The target is a DUF4177 domain-containing protein from Mycoplasmatota, and the label DUF marks a domain of unknown function. The chain shown may be one domain of a longer protein.

Target sequence: MIMYKTEIIKGVKDTKLRSEKLAELINDQAKNGWDFESAIHAHKYDVIAIFKENPSYKLNQDINKGIKKVTSKFNKVVDAINSKE

The site lies mostly on the target's strands, along I2 to I8, E37 to H43 and D46 to K52, with M1 and K10 in loops. It mixes oily residues (I8, I40, I48, I50), the ring of Y4, and charges of both signs (K5, E7, E37, D46, K52).

The binder is a 93-residue minibinder. Its third strand pairs with the target strand around Y4, and its third helix lies across Y4, I40, I48 and I50.

Starting design: SEEELEELLKRLKKELGKASREVLKSKNPREALEGTKIILPVSGDRYLIFQVLPGGRAVVVAPGIEEKIVVELLKFFAKTIYNLGVEVDKIEN

Folding the sequences together gives this model.
């Protein structure tokens, strides 16, 4: 299930600074698994940025969690066997 | 398709218009705005759920709906919620 979201850059009147803030937002969102889709201008100087959830980021995290869980159960069984003697 | 986008956009406009009027008539318009949720069932297992988030942000989940359609609908929803938030600010000031 893929989610989409928006983020808003508010109150940045200077056009150059607003563009820099948008680029910074896009880069930060990419690090957190959100890919930039588009942006729209809102009232006055605001920007609404649209992001799509990156399915590869989410899937890779789920696989790693599953591997850790299986490994943890295996180690517990081995430890139990060893402690019995 | 263009036809599917036009149909869904028409339905979203209708529901969001109704929700917007309810927000503006509410005793607590900011709370009503932040609680706004639109569910559009399509067919089979397909649906869209739009949710307002704090700060005028929005989220949508739309399983089985073409990405291009979802993005266009979200643009309209987000712009409408933003503008509604401006109107709510005027009422509270």
């Amino acid at each position: 299930m893929i989610m989409y979201k928006t983020e808003i850059i508010k109150g940045v009147k200077d056009t150059k600074l607003r563009s820099e803030k948008l680029a910074e937002l896009i880069n930060d969102q990419a690090k957190n698994g959100w890919d930039f889709e588009s942006a729209i201008h809102a009232h006055k100087y605001d920007v609404i940025a649209i992001f799509k959830e990156n399915p590869s980021y989410k899937l890779n995290q789920d696989i790693n969690k599953g591997i850790k869980k299986v490994t943890s159960k295996f180690n517990k069984v081995v430890d139990a066997i060893n402690s019995k003697e | 398709s263009e036809e599917e986008l036009e149909e869904l956009l028409k339905r979203l406009k209708k529901e969001l218009g109704k929700a917007s009027r309810e927000v503006l008539k509410s005793k607590n318009p900011r709370e009503a705005l932040e609680g706004t949720k639109i569910i559009l069932p399509v067919s089979g297992d397909r649906y869209l759920i739009f949710q307002v988030l704090p700060g005028g942000r929005a989220v949508v989940v739309a399983p089985g709906i073409e990405e291009k359609i979802v993005v266009e609908l979200l643009k309209f929803f987000a712009k409408t919620i933003y503008n509604l938030g401006v109107e709510v600010d005027k009422i509270e000031n």

Structures and outcomes alike were computed, with each design judged on a modelled interface and nothing measured in a laboratory. The starting design was the first current lead.

## Round 1: G to V at position 56, K to V at position 75

With both substitutions in place, the design was a poorer predicted binder than the current lead, which stayed. In the lead, the binder's G56, on strand 3, only grazed the target's I8, while K75, on helix 3, lay along I40 and I50. The variant's interface was not modelled with confidence. Valine is shorter than lysine and uncharged, which may have cost some reach at 75, but the two changes were not separated.

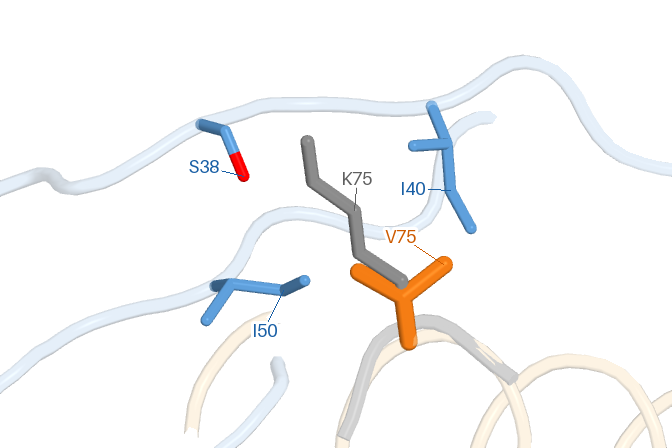
K to V at binder position 75, near target residues S38, I40 and I50; in this and later close-ups the old side chain is gray, the new one orange and the target blue. Here and below, any dashes link polar atoms that lie close in one sampled model; the discussion ignores those that don't recur across predictions.

## Round 2: R to E at position 57, A to Q at position 58

This pair also made a poorer predicted binder, so the lead was kept. On the binder's strand 3, R57 had touched T6 and formed a salt bridge with the target's E7, and A58 had held T6 through backbone hydrogen bonds. No reliable placement came out for the variant. Glutamate at 57 would probably repel E7, though the share owed to Q58 is unknown.

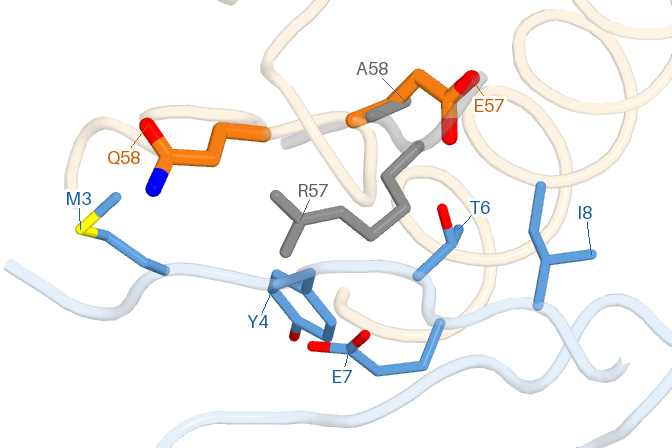
R to E at position 57 and A to Q at position 58, laid onto the earlier design's pose, with target residues M3, Y4, T6, E7 and I8.

## Round 3: V to W at position 71, Y to R at position 82

Here the result was a far poorer predicted binder, and neither substitution was kept. Both sites are on the binder's helix 3. V71 had rested against the target's Y4, while Y82 had covered A42, H43, D46 and I48 and hydrogen-bonded to D46. The new interface could not be trusted in the model. Arginine could in principle suit D46, but it lacks the tyrosine's ring, which may have mattered more.

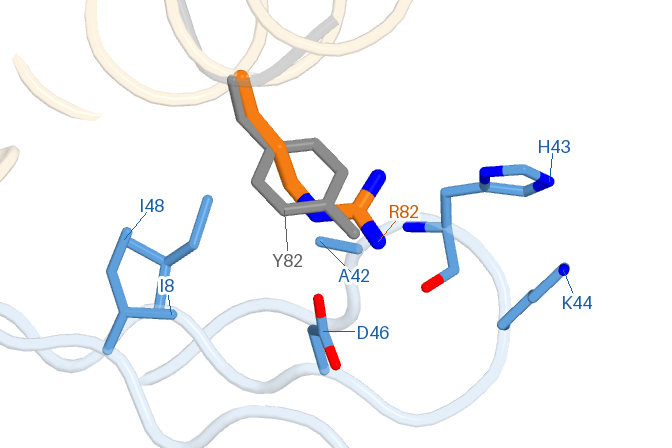
Y to R at position 82, laid onto the earlier design's pose, with target residues I8, A42, H43, K44, D46 and I48.

## Round 4: E to W at position 67, V to F at position 70

Together these gave a poorer predicted binder, and the lead did not change. The binder's E67 had touched Y4 and formed a salt bridge with the target's K52, despite sitting close to the like-charged E37. Its helix neighbour V70 had also rested against Y4. The variant had no dependable pose. Tryptophan carries no charge to answer K52, a likely cost, though the larger F70 may have contributed.

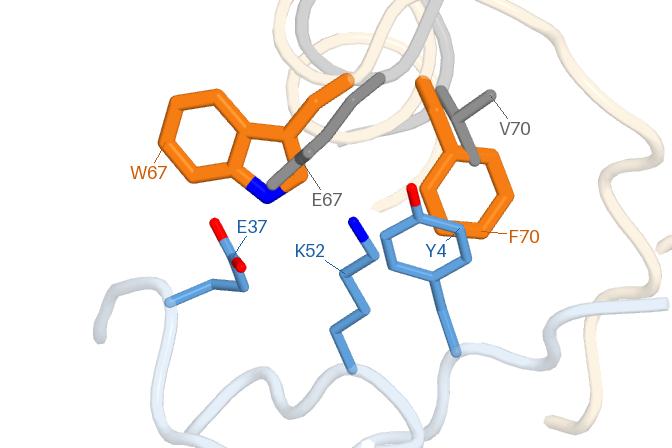
E to W at position 67 and V to F at position 70, laid onto the earlier design's pose, with target residues Y4, E37 and K52.

## Round 5: A to L at position 78

Alone, this substitution made a poorer predicted binder, so alanine stayed. A78, on the binder's helix 3, had only brushed the target's T6 and I48. The model did not settle on an interface with leucine there. Leucine is oily, as I48 is, so size is the likelier problem.

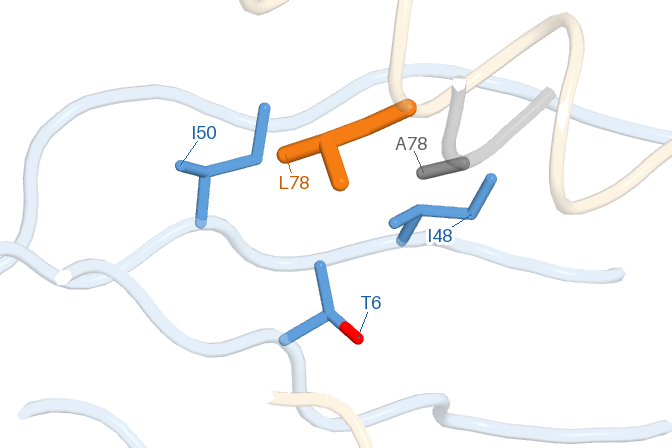
A to L at position 78, with target residues T6, I48 and I50.

## Round 6: V to F at position 71

The variant was an equally good predicted binder, about level with the current lead, and was not carried forward. F71 kept the contact with the target's Y4 and added E37 and I50. Nearby, the binder's E67 gained a hydrogen bond to Y4 and was no longer listed close to E37. The larger ring evidently found room, but its extra contacts brought no predicted gain.

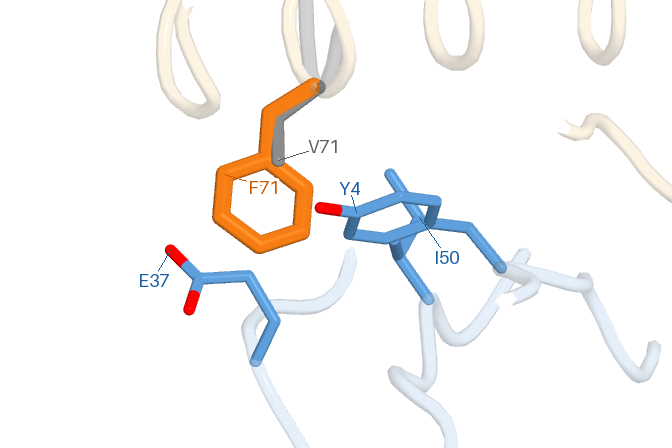
V to F at position 71, with the old binder laid onto the new pose and target residues Y4, E37 and I50.

## Round 7: A to V at position 58, V to K at position 61

This pair was a better predicted binder, and both substitutions were carried into a new current lead. On strand 3, V58 kept the backbone hydrogen bonds to the target's T6 and added side-chain contact with it. K61 still touched M1 and now reached M3. Elsewhere A62 met Y4, P63 met M1 and L74 met I50, while V59 lost M3. The added bulk at 58 probably helped, but the pair was not split.

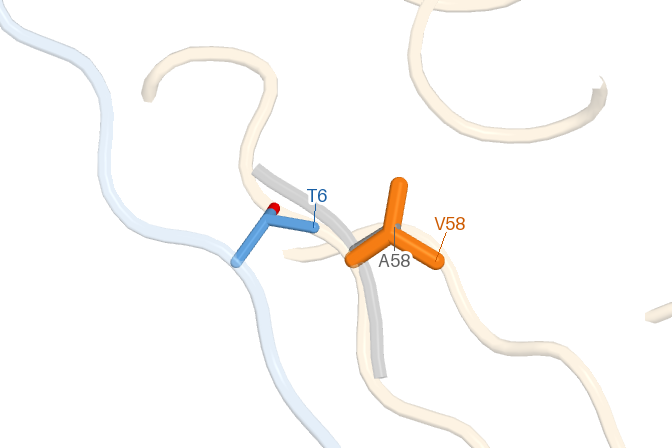
A to V at position 58, with target residue T6.

## Round 8: A to E at position 78, Y to G at position 82

The outcome was a far poorer predicted binder, and the lead from round 7 stood. In that lead, A78 rested against the target's I48, and Y82 covered A42, H43, D46 and I48 with a hydrogen bond to D46. The variant's interface was not confidently modelled. Glycine has no side chain to replace the tyrosine's contacts, a probable loss, and a charge at 78 beside I48 may have added to it.

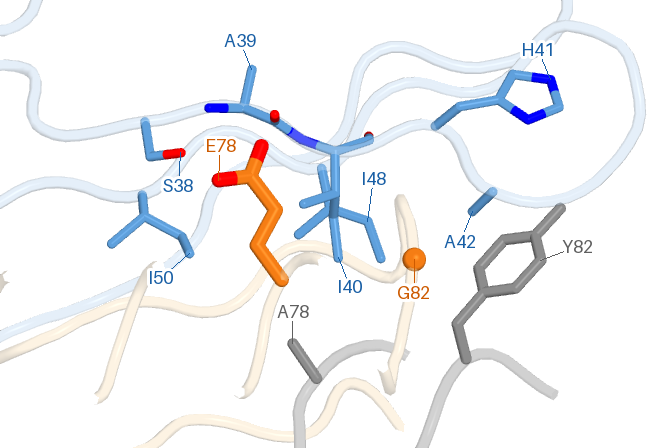
Y to G at position 82 and A to E at position 78, laid onto the earlier design's pose, with target residues S38, A39, I40, H41, A42, I48 and I50.

## Round 9: V to L at position 70, A to Q at position 78

These substitutions made a poorer predicted binder and were dropped. Q78 gained a hydrogen bond to the target's T6 and touched both T6 and I48, yet L70 made only slight contact with Y4. The binder's A62 lost its backbone hydrogen bond with I2 and its contact with Y4, which E67 no longer touched either, although V59 regained M3. The new polar contact apparently did not make up for the weakened hold on Y4.

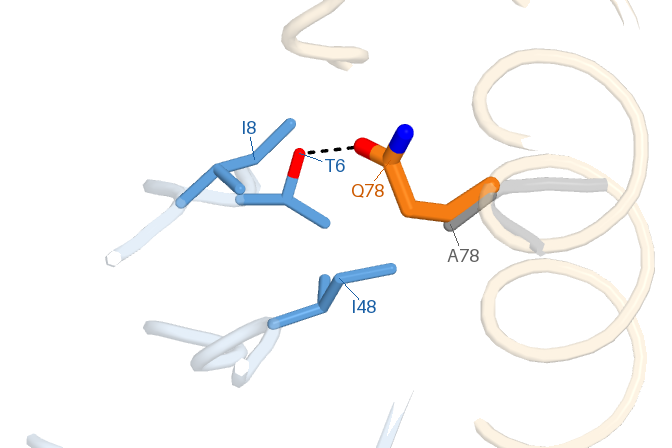
A to Q at position 78, with the old binder laid onto the new pose and target residues T6, I8 and I48.

## Round 10: A to K at position 62, Y to I at position 82

Once more the pair was a poorer predicted binder, and the lead remained. K62, on strand 3, had no lasting contact with the target, whereas A62 had bonded to I2 through the backbone and touched Y4. I82 met I8 and I48 but gave up A42, H43 and D46. The binder's V86 picked up H43 and E67 touched K52, while P63 lost M1. Isoleucine is oily but cannot hydrogen-bond to D46, which may explain part of the drop.

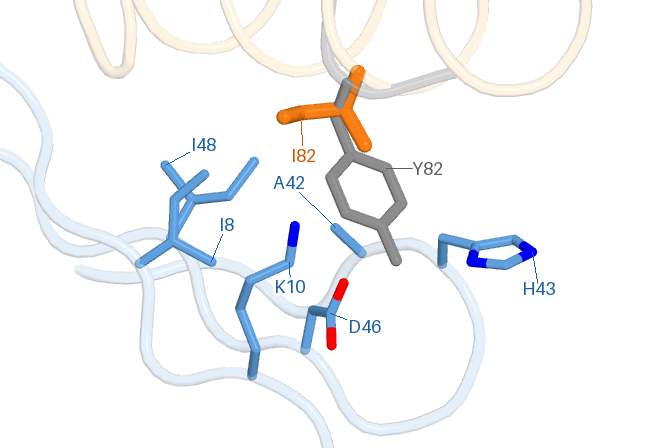
Y to I at position 82, with target residues I8, K10, A42, H43, D46 and I48.

## Round 11: R to L at position 57

Tested by itself, leucine at 57 made a poorer predicted binder, so R57 stayed. The salt bridge and contact with the target's E7 were gone. L57 touched T6 and bonded to it through the backbone, while the neighbouring V58 lost its own backbone bonds to T6 and V59 let go of K5. E67 gained contact with K52. An uncharged side chain opposite E7 is a plausible weakness, alongside the disturbed strand pairing.

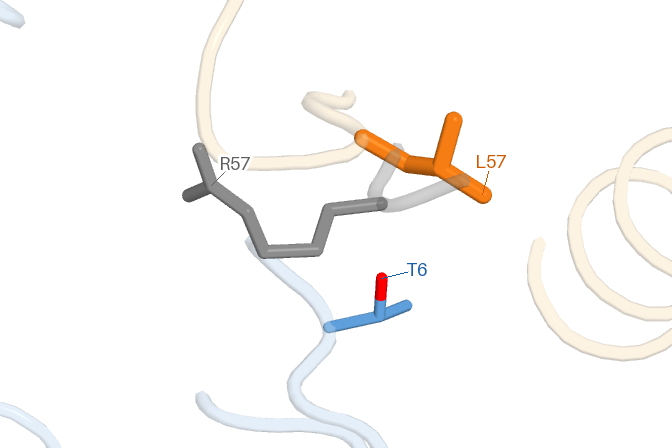
R to L at position 57, with the old binder laid onto the new pose and target residue T6.

## Round 12: A to L at position 62, L to N at position 74

This combination was a far poorer predicted binder and was set aside. A62 had paired with the target's I2 and touched Y4, and L74, on helix 3, had rested against T6 and I50. No firm interface was predicted for the variant. Asparagine is polar and a poor match for the oily I50, though the bulkier L62 may share the blame.

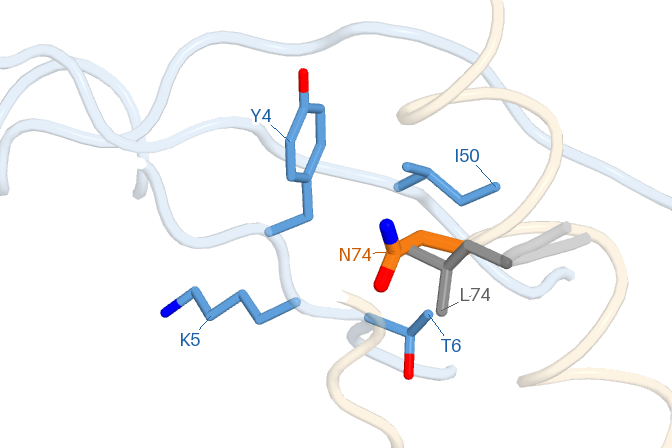
L to N at position 74, laid onto the earlier design's pose, with target residues Y4, K5, T6 and I50.

## Round 13: N to K at position 28

This single substitution was a better predicted binder, and K28 joined the current lead. Position 28 is in a binder loop, where neither side chain had a steady contact with the target. The contacts therefore do not explain the gain.

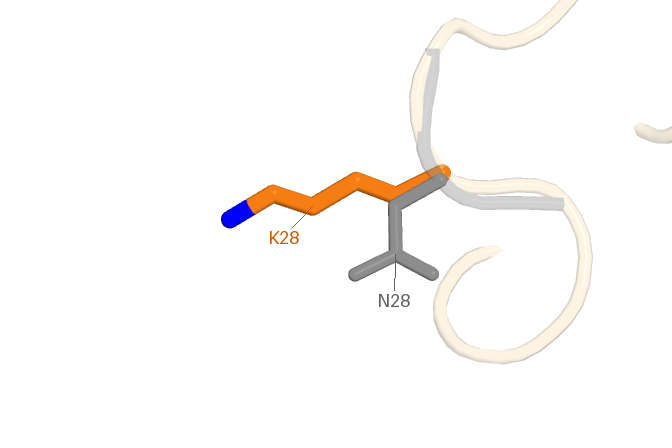
N to K at position 28, with no target residue close enough to be drawn.

## Round 14: E to A at position 67, A to P at position 78

The two together made a far poorer predicted binder, and the lead kept E67 and A78. E67 had held its salt bridge with the target's K52 and touched Y4 and E37, while A78 had rested against I48. The variant yielded no trustworthy pose. Proline tends to disrupt helices, a likely reason, but alanine at 67 also removed the charge facing K52.

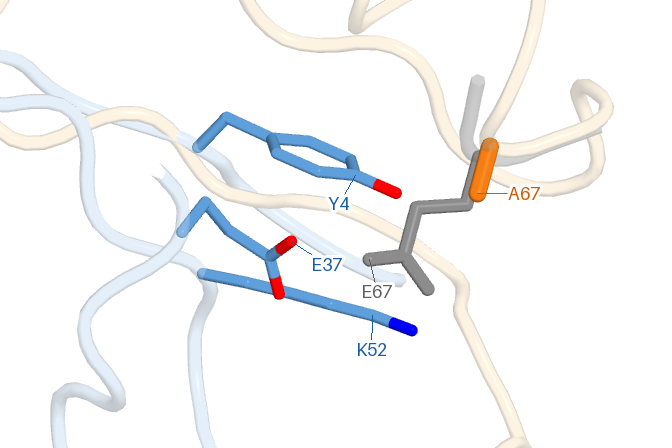
E to A at position 67, laid onto the earlier design's pose, with target residues Y4, E37 and K52.

## Round 15: A to F at position 62, V to N at position 70

Again a far poorer predicted binder resulted, and neither substitution was kept. Yet F62 retained the backbone bond with the target's I2 and the contact with Y4, N70 still touched Y4, and E67 gained contact with K52. The listed contacts do not account for so large a drop. Polar asparagine may suit the ring of Y4 less well than valine, but that is only a guess.

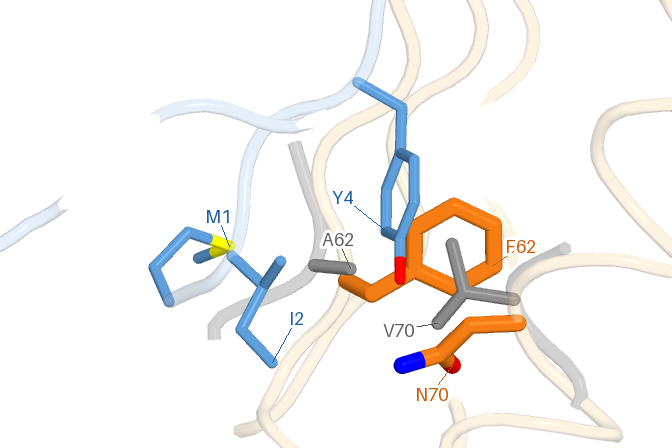
A to F at position 62 and V to N at position 70, with the old binder laid onto the new pose and target residues M1, I2 and Y4.

## Round 16: V to T at position 59, E to S at position 66

This pair was a better predicted binder, and both substitutions entered the lead. T59, on strand 3, touched the target's M3 as well as K5, while position 66, in a loop, had no steady contact before or after. On helix 3, K75 gained a hydrogen bond to S38, K79 met I40, and Y82 added a bond to the backbone of H43. In exchange, R57 lost its salt bridge with E7 and K61 lost M1. The helix contacts may outweigh those losses, but the credit cannot be divided.

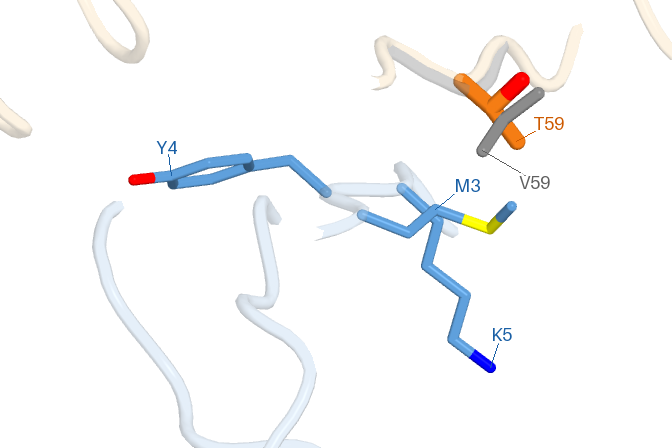
V to T at position 59, with target residues M3, Y4 and K5.

## The design that came out ahead

The last lead was the best overall, and a far better predicted binder than the starting design. It carries V58, K61, K28, T59 and S66.

Final design: SEEELEELLKRLKKELGKASREVLKSKKPREALEGTKIILPVSGDRYLIFQVLPGGRVTVKAPGISEKIVVELLKFFAKTIYNLGVEVDKIEN

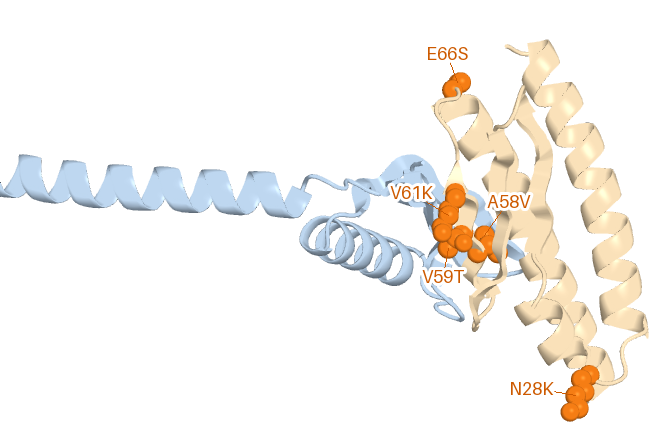
The whole final complex, with the target pale blue, the binder pale orange and the side chains that differ from the start shown as orange spheres.

## What this target wants from a binder

The predictions favor a strand that pairs with the target's I2, Y4 and T6, backed by a helix that covers Y4, I40, I48 and I50.

On the strand, valine at 58 and lysine at 61 came in together, as did threonine at 59 with a change at 66, so their separate worth is unproven. Arginine at 57 is favored over leucine, although its salt bridge with E7 is absent from the final model. Alanine at 62 is the safest choice: lysine, leucine and phenylalanine all came with losses, each alongside another substitution.

On the helix, tyrosine at 82 looks most valuable, offering a ring and a hydrogen bond to D46. Arginine, glycine and isoleucine all fared worse there, though never alone. Position 78 favors small alanine; leucine failed by itself, and glutamate, glutamine and proline failed in pairs. The predictions also lean towards valine at 70, leucine at 74, lysine at 75 and a negative charge at 67 to meet K52, again from paired tests. Position 71 tolerates phenylalanine as well as valine.

What to avoid, then, is bulk at 78, loss of the ring at 82, and probably a negative charge facing E7. The gain at 28 is a reminder that a substitution away from the interface can matter for reasons the contacts do not show.